Mutating a minibinder against Arabidopsis glutathione S-transferase U3

The starting design is a helical, 78-residue minibinder set against glutathione S-transferase U3 from Arabidopsis thaliana. All structures and binding effects here are computed, not measured.

Target sequence: MAEKEEGVKLIGSWASPFSRRVEMALKLKGVPYDYLDEDYLVVKSPLLLQLNPVYKKVPVLVHNGKILPESQLILEYIDQTWTNNPILPQSPYDKAMARFWAKFVDEQVTMIGLRSLVKSEKRIDVAIEEVQELIMLLENQITGKKLFGGETIGFLDMVVGSMIPFCLARAWEGMGIDMIPEEKFPELNRWIKNLKEIEIVRECIPDREKHIEHMMKIVGRIKAV

Starting design: SMIDDVIELFENQKKRMNPKDQKKTDDFIRRLRRIKRTGDGKEFARLLYELKAAADSSSSNFRYMYYTVLFMIEVLLF

Predicted starting complex, target first:
Amino acid sequence: MAEKEEGVKLIGSWASPFSRRVEMALKLKGVPYDYLDEDYLVVKSPLLLQLNPVYKKVPVLVHNGKILPESQLILEYIDQTWTNNPILPQSPYDKAMARFWAKFVDEQVTMIGLRSLVKSEKRIDVAIEEVQELIMLLENQITGKKLFGGETIGFLDMVVGSMIPFCLARAWEGMGIDMIPEEKFPELNRWIKNLKEIEIVRECIPDREKHIEHMMKIVGRIKAV
Amino acid sequence: SMIDDVIELFENQKKRMNPKDQKKTDDFIRRLRRIKRTGDGKEFARLLYELKAAADSSSSNFRYMYYTVLFMIEVLLF
Repeated sequence: MAEKEEGVKLIGSWASPFSRRVEMALKLKGVPYDYLDEDYLVVKSPLLLQLNPVYKKVPVLVHNGKILPESQLILEYIDQTWTNNPILPQSPYDKAMARFWAKFVDEQVTMIGLRSLVKSEKRIDVAIEEVQELIMLLENQITGKKLFGGETIGFLDMVVGSMIPFCLARAWEGMGIDMIPEEKFPELNRWIKNLKEIEIVRECIPDREKHIEHMMKIVGRIKAV
Repeated sequence: SMIDDVIELFENQKKRMNPKDQKKTDDFIRRLRRIKRTGDGKEFARLLYELKAAADSSSSNFRYMYYTVLFMIEVLLF
């Protein structure tokens, strides 16, 4: 199938870690793409509703008129469609385990992190410990490796990187919480430094203050009358 | 809805505040209920800027509330 060089559009939001990871993959593959920014938080654009009526969320990839929602599925599609600079490991077992940990991050760490700190009646120190127990599982997975992908950036680096150090950890720091202290998570902190050395990561991860300013502008666009 | 989650967050944080900060938080909650009814994003942005100012100038409770709302926006709305 030779559909690689046709039109690619990414409907996303600069505010969304899920959109950031897809841009990293497109840039790694050297794929030209049009970026269409979804500015509406509450009232979604007619275009987004047409393209993803099921979840009504970004990111959405459009490739040769074919519409793909869900950032992790989009990453796999990109890796299968453009074979240079592989993102997923080649062995079936390693590939399955990369998917397992990516699902763990987006479903467990993110949701428990939100619920433990937002809705929990628990003491804050208990909530922090619960989140750190989940993060320790990722610490164990990066121990002895330069990146989750080995020597080069891979699938799990894009999923974990977009979500944990550059989204959740920034929010936690704002709350006054050092969720990933060097003393407890030396391997994850080393991994974060390695990520920041990668150009596509620097290009796709917004400066923290500019990111906050952008989010406040998006919030103000909820109702444009 | 996200606005309901924000209101719950603010109600929970209010329990731990001094009376002056509780009064300010009650004002925020009243405005959030109106924003939920109207969908007024500019009023929501105005509220967040006021919350940021409170977070910058005084208490860790307002800082916690502000950054938790930003986190919700990043992860839940997109």

The binder's fourth helix lays Y64, Y67, L70, F71 and M72 across a largely hydrophobic surface that includes target L114, L117, M175 and I212. Helix 3 rests on target M216 and V219, and helix 1 reaches target V118 and K119. Each mutant is compared with the reference, the best design so far. Residues belong to the binder unless marked as the target's.

1. Is D40E predicted to improve on the starting design? Yes, and this mutant becomes the reference. In the loop before helix 3, D40 grazes target K223, whereas E40 grazes target I222 and V225. K42 gains a backbone hydrogen bond with target G220, so the longer side chain may help indirectly, by settling the neighbouring backbone.

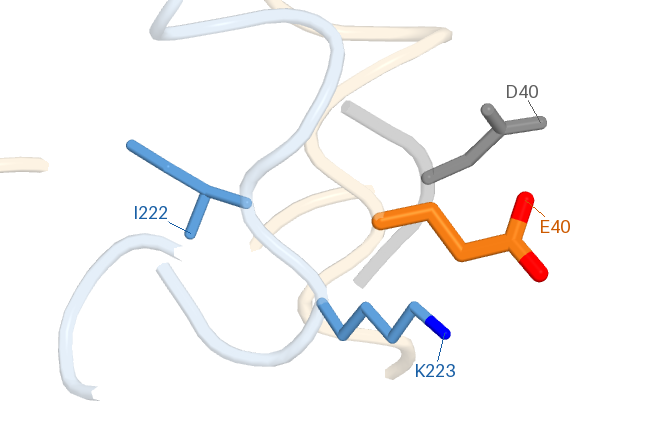
D40E near target I222 and K223, with the old side chain gray, the new one orange and target residues blue. Each close-up shows one of several predicted models, with close polar atoms joined by dashes; the description keeps to bonds found in a majority of the models.

2. Does the R16L mutant lose predicted affinity? Yes, it does. In helix 1, R16 hydrogen-bonds to the backbone of target S120, while leucine only brushes target E121 and K122. This polar loop probably suits a long hydrogen-bond donor better than a hydrocarbon side chain.

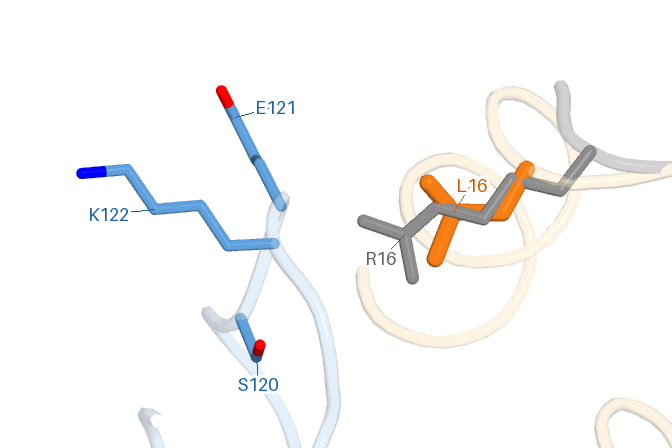
R16L beside target S120, E121 and K122.

3. Is F71W a gain, a loss or neutral for modelled binding? Neutral, so F71 stays. From helix 4, phenylalanine sits against target L114, L168 and A171, and tryptophan also reaches target G113, L117, W172 and M175. The larger ring fits, but its extra packing may be offset as G39, G41 and K42 lose backbone hydrogen bonds to the target.

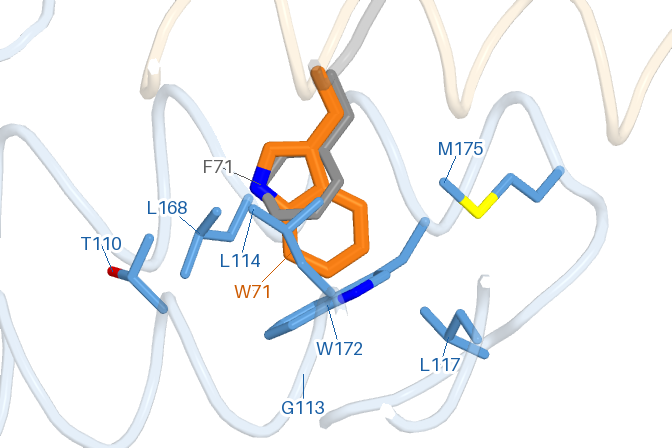
F71W among target G113, L114, L117, L168, W172 and M175.

4. What is the net effect of Y67A on predicted binding? A large loss. Y67, in helix 4, lies against target G174 and M175, and with alanine the binder cannot be placed reliably. A methyl group presumably cannot cover the surface that the flat ring does.

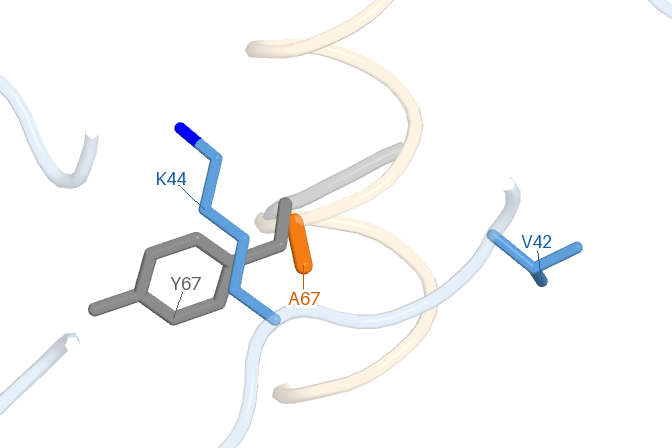
Y67A with target V42 and K44, the reference overlaid on the mutant's pose.

5. Is L70M expected to bind better than the reference? No, about equally, and L70 is kept. This helix 4 position trades contact with target I212 for target M215, apparently exchanging one hydrophobic contact for a comparable one.

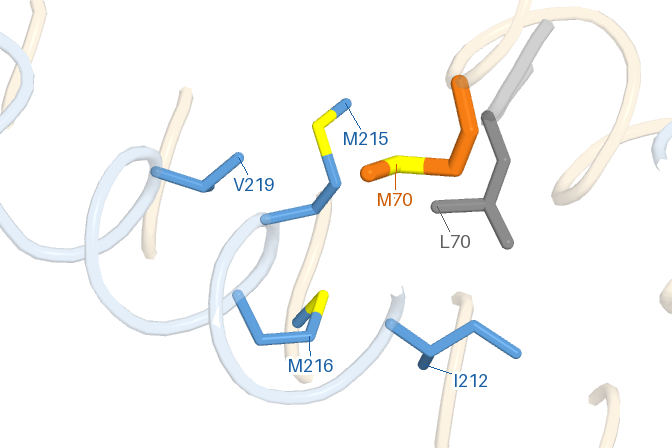
L70M near target I212, M215, M216 and V219.

6. Does K42E cost predicted affinity? Yes, affinity falls. Both residues make the same backbone hydrogen bond from helix 3 to target G220, so the local contact does not explain the result. Elsewhere, Y64 loses contact with target L117 and F78 with target I218, suggesting an indirect cost of the charge reversal.

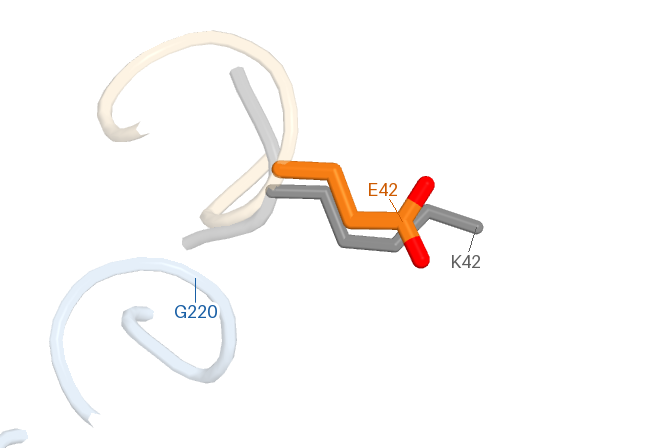
K42E beside target G220.

7. Does G41P count as a predicted gain, loss or neutral change? A large loss. G41, at the start of helix 3, shares a backbone hydrogen bond with target I222, while the mutant finds no dependable placement. Proline lacks an amide hydrogen and restricts backbone angles, and either could disrupt this junction.

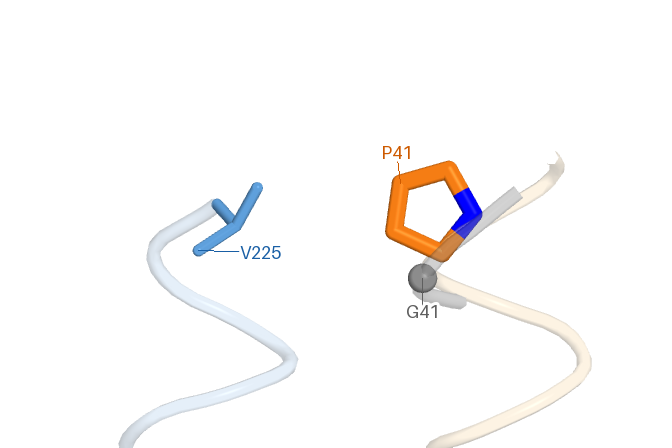
G41P with target V225, the reference overlaid on the mutant's pose.

8. What does D5I do to computed binding overall? It weakens it greatly, leaving the binder's position uncertain. D5, in helix 1, forms a salt bridge with target K119 in the starting design but only skims target V118 in the reference. So light a contact does not account for the loss.

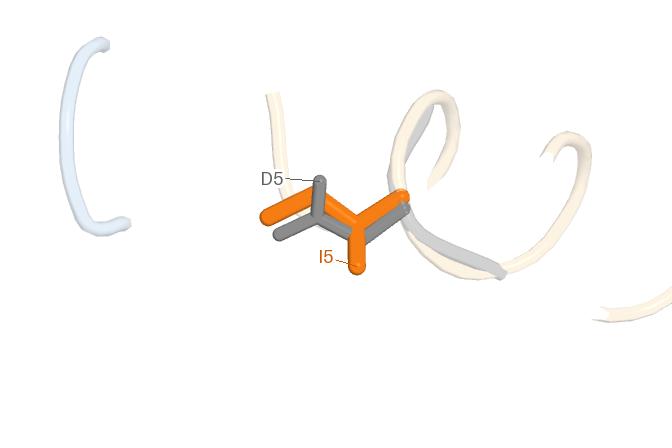
D5I, with the reference overlaid on the mutant's pose.

9. Is E8Q a predicted improvement? No, a step backward. E8, in helix 1, forms a salt bridge with target K119, though it also lies near the like-charged target E121. Glutamine simply rests on target V118, so the lost attraction seems to outweigh any relief from repulsion.

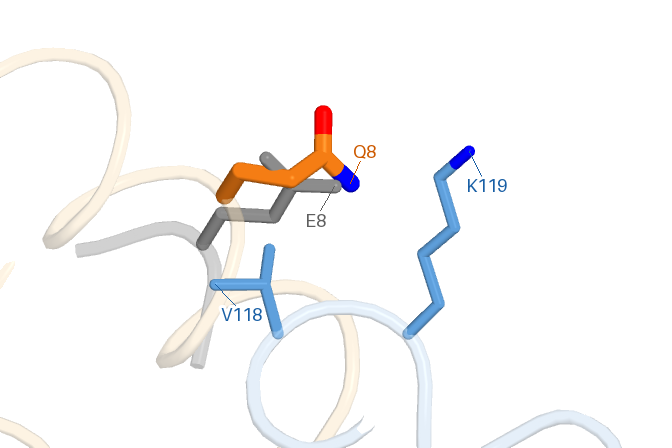
E8Q beside target V118 and K119.

10. Does the L9S mutant lose modelled affinity? No, it is preserved, though the reference keeps L9. Both side chains touch target V118 from helix 1, and serine adds a hydrogen bond to that residue's backbone. This may compensate for its smaller size, but the whole binder also shifts, which clouds the explanation.

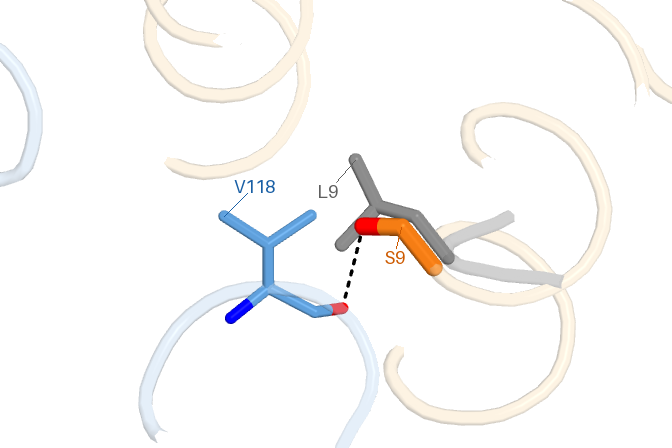
L9S beside target V118.

11. For predicted binding, is K52A a gain, a loss or neutral? A large loss, with no trustworthy bound arrangement. K52, in helix 3, has no lasting contact with the target, so the interface offers no explanation. It might instead support the binder's own structure.

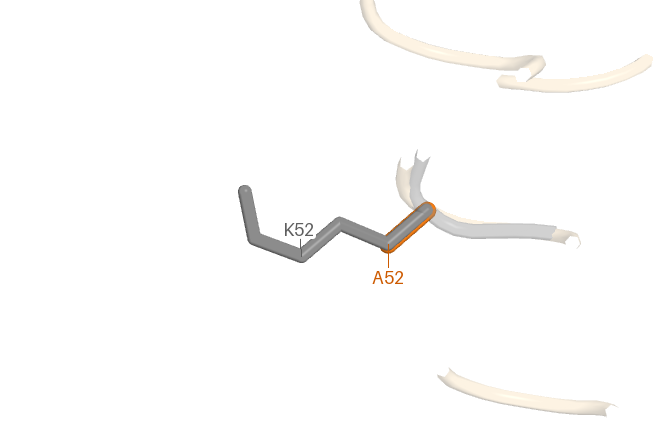
K52A, with the reference overlaid on the mutant's pose.

12. What net change in binding is expected from F71N? A large drop. F71 nestles against target L114, L168 and A171, whereas the asparagine mutant cannot be positioned with confidence. Since tryptophan is tolerated, this patch appears to need a large hydrophobic side chain, which a small polar amide cannot replace.

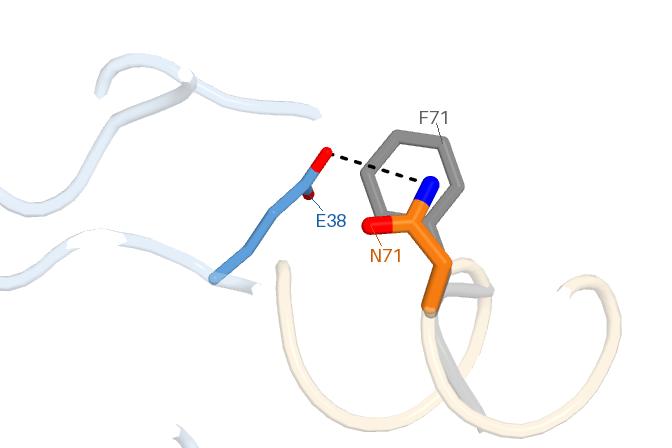
F71N with target E38, the reference overlaid on the mutant's pose.

13. Is A45W predicted to improve on the reference? No, it is far worse. A45 sits against target V219 from helix 3, and the mutant has no convincing fit. Tryptophan is probably too bulky where the helices approach so closely.

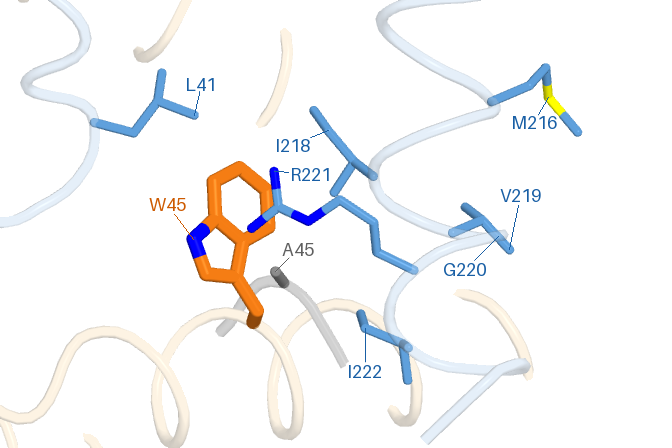
A45W among target L41, M216, V219, G220 and I222.

14. Does Y67T give up computed affinity? Yes, a great deal. Without the ring that covers target G174 and M175, the binder's placement is again unreliable. Threonine's hydroxyl is no substitute, and together with Y67A this points to the ring's size and shape.

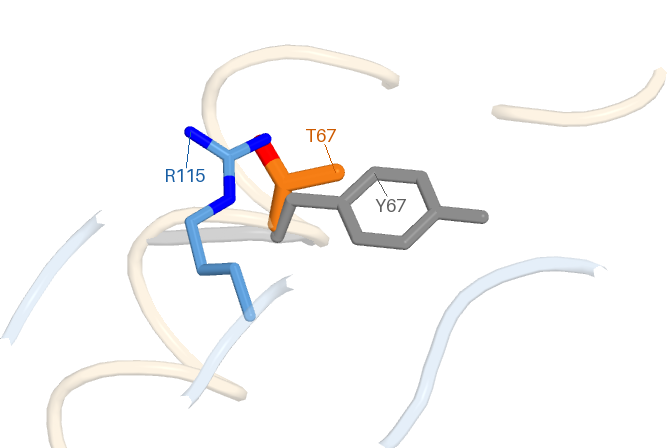
Y67T with target R115, the reference overlaid on the mutant's pose.

15. Is Y64I a predicted gain, loss or neutral change? A gain, and it joins D40E in the reference. In helix 4, isoleucine keeps tyrosine's packing against target L117 and M175, but gives up contact with target I124 and a hydrogen bond to the backbone of target L117. The compact side chain may let the binder seat better, as F71 now reaches target R170 and H211. The backbone bonds from G39, G41 and K42 to the target disappear, so they seem dispensable.

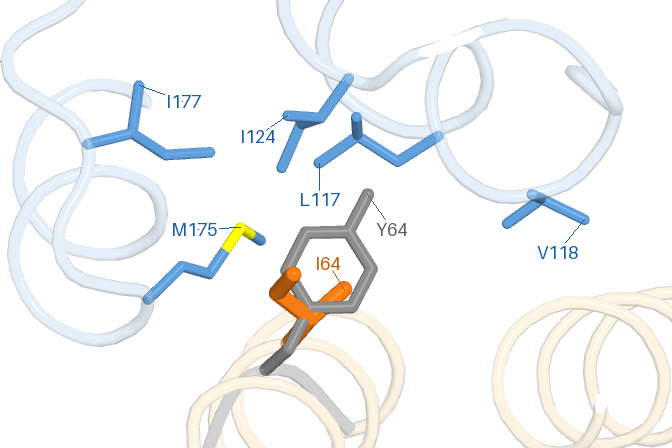
Y64I among target L117, V118, I124 and M175.

16. What is the net effect of E74Q on modelled binding? A slight gain, which is carried forward. In helix 4, glutamine stays against target H211 and M215, exchanges target P17 for target C167, and loses glutamate's hydrogen bond to target H211. A neutral amide may be easier to bury here than a charge.

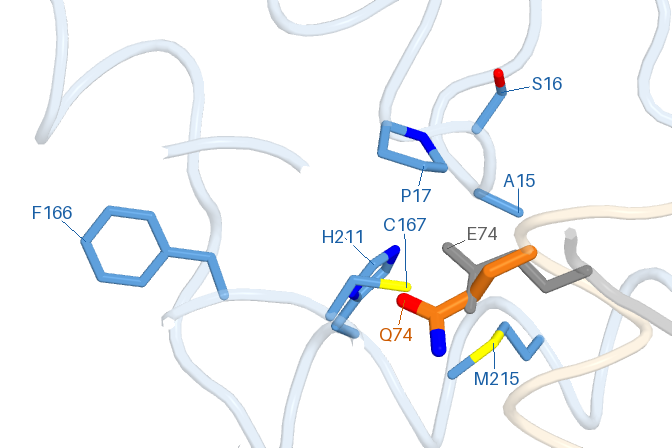
E74Q among target P17, C167, H211 and M215.

17. With Q74 in place, is I64Y predicted to be an improvement? No, a step backward, so I64 stays. Isoleucine now touches only target M175, while tyrosine adds contact with target L117 and S120 and hydrogen bonds to the backbone of target S116 and L117. However, E8, L9 and N12 lose contacts at target V118 and K119, suggesting that the ring unsettles helix 1.

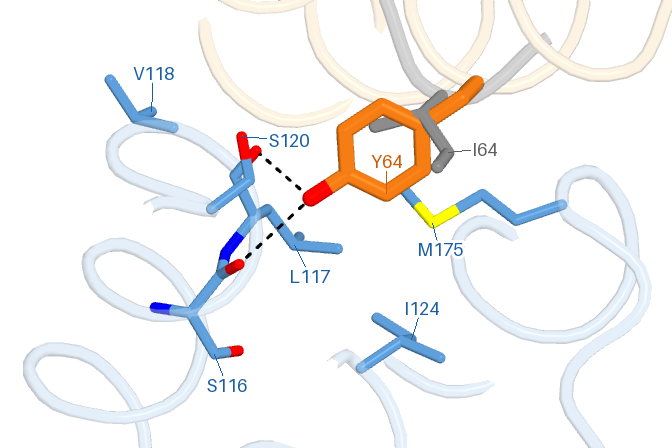
I64Y among target S116, L117, S120 and M175.

18. Does N12V lose predicted affinity? Yes, and N12 is retained. In helix 1, asparagine hydrogen-bonds to the backbone of target V118, whereas valine leans on target E121. Replacing that bond with a nonpolar group beside a charged residue is a likely cause.

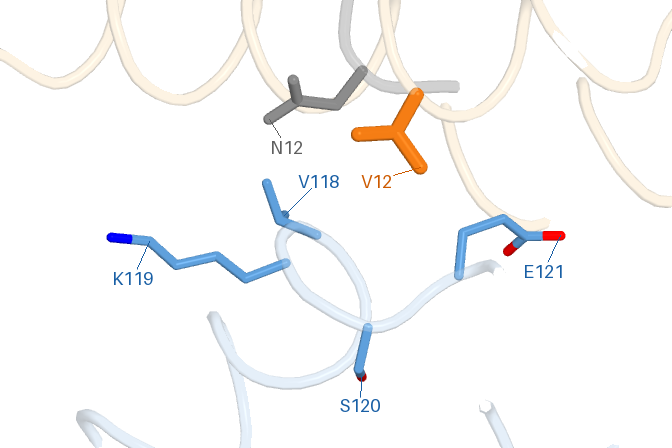
N12V near target V118, K119, S120 and E121.

The best design carries D40E, Y64I and E74Q. It is predicted to bind far better than the starting design, with moderate confidence in the modelled interface.

Final design: SMIDDVIELFENQKKRMNPKDQKKTDDFIRRLRRIKRTGEGKEFARLLYELKAAADSSSSNFRIMYYTVLFMIQVLLF

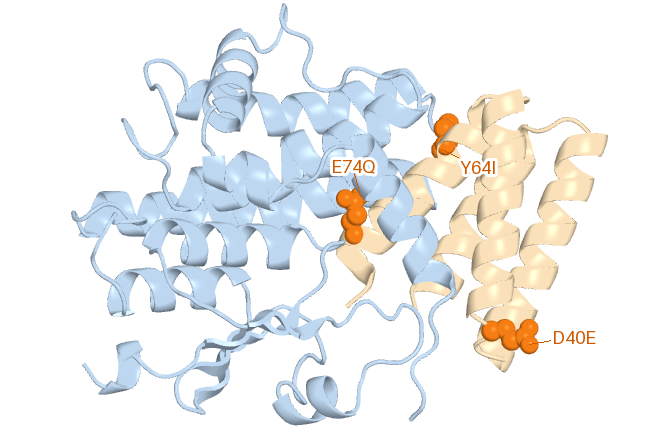
The final complex, with the target pale blue, the binder pale orange and the D40E, Y64I and E74Q side chains as orange spheres.

The predictions favor a hydrophobic face on helix 4: an aromatic ring at 67 over target G174 and M175, another at 71 against target L114, L168 and A171, and isoleucine over tyrosine at 64. Leucine and methionine serve about equally at 70, and glutamine has a slight edge over glutamate at 74. M72, I73, V75, L77 and F78 also contact the target but are untested.

On helix 1, they favor polar partners for target V118 through K122: an acid at 8 and hydrogen-bond donors at 12 and 16. Helix 3 rests on target M216 and V219, with a small residue preferred at 45 and glutamate at 40 in the preceding loop.

They disfavor small side chains at 67, a small polar one at 71, bulk at 45, proline at 41, charge reversal at 42, alanine at 52, and hydrophobic replacements at 5, 12 and 16. Extra contacts at one position do not ensure better predicted binding, because the rest of the interface may pay for them.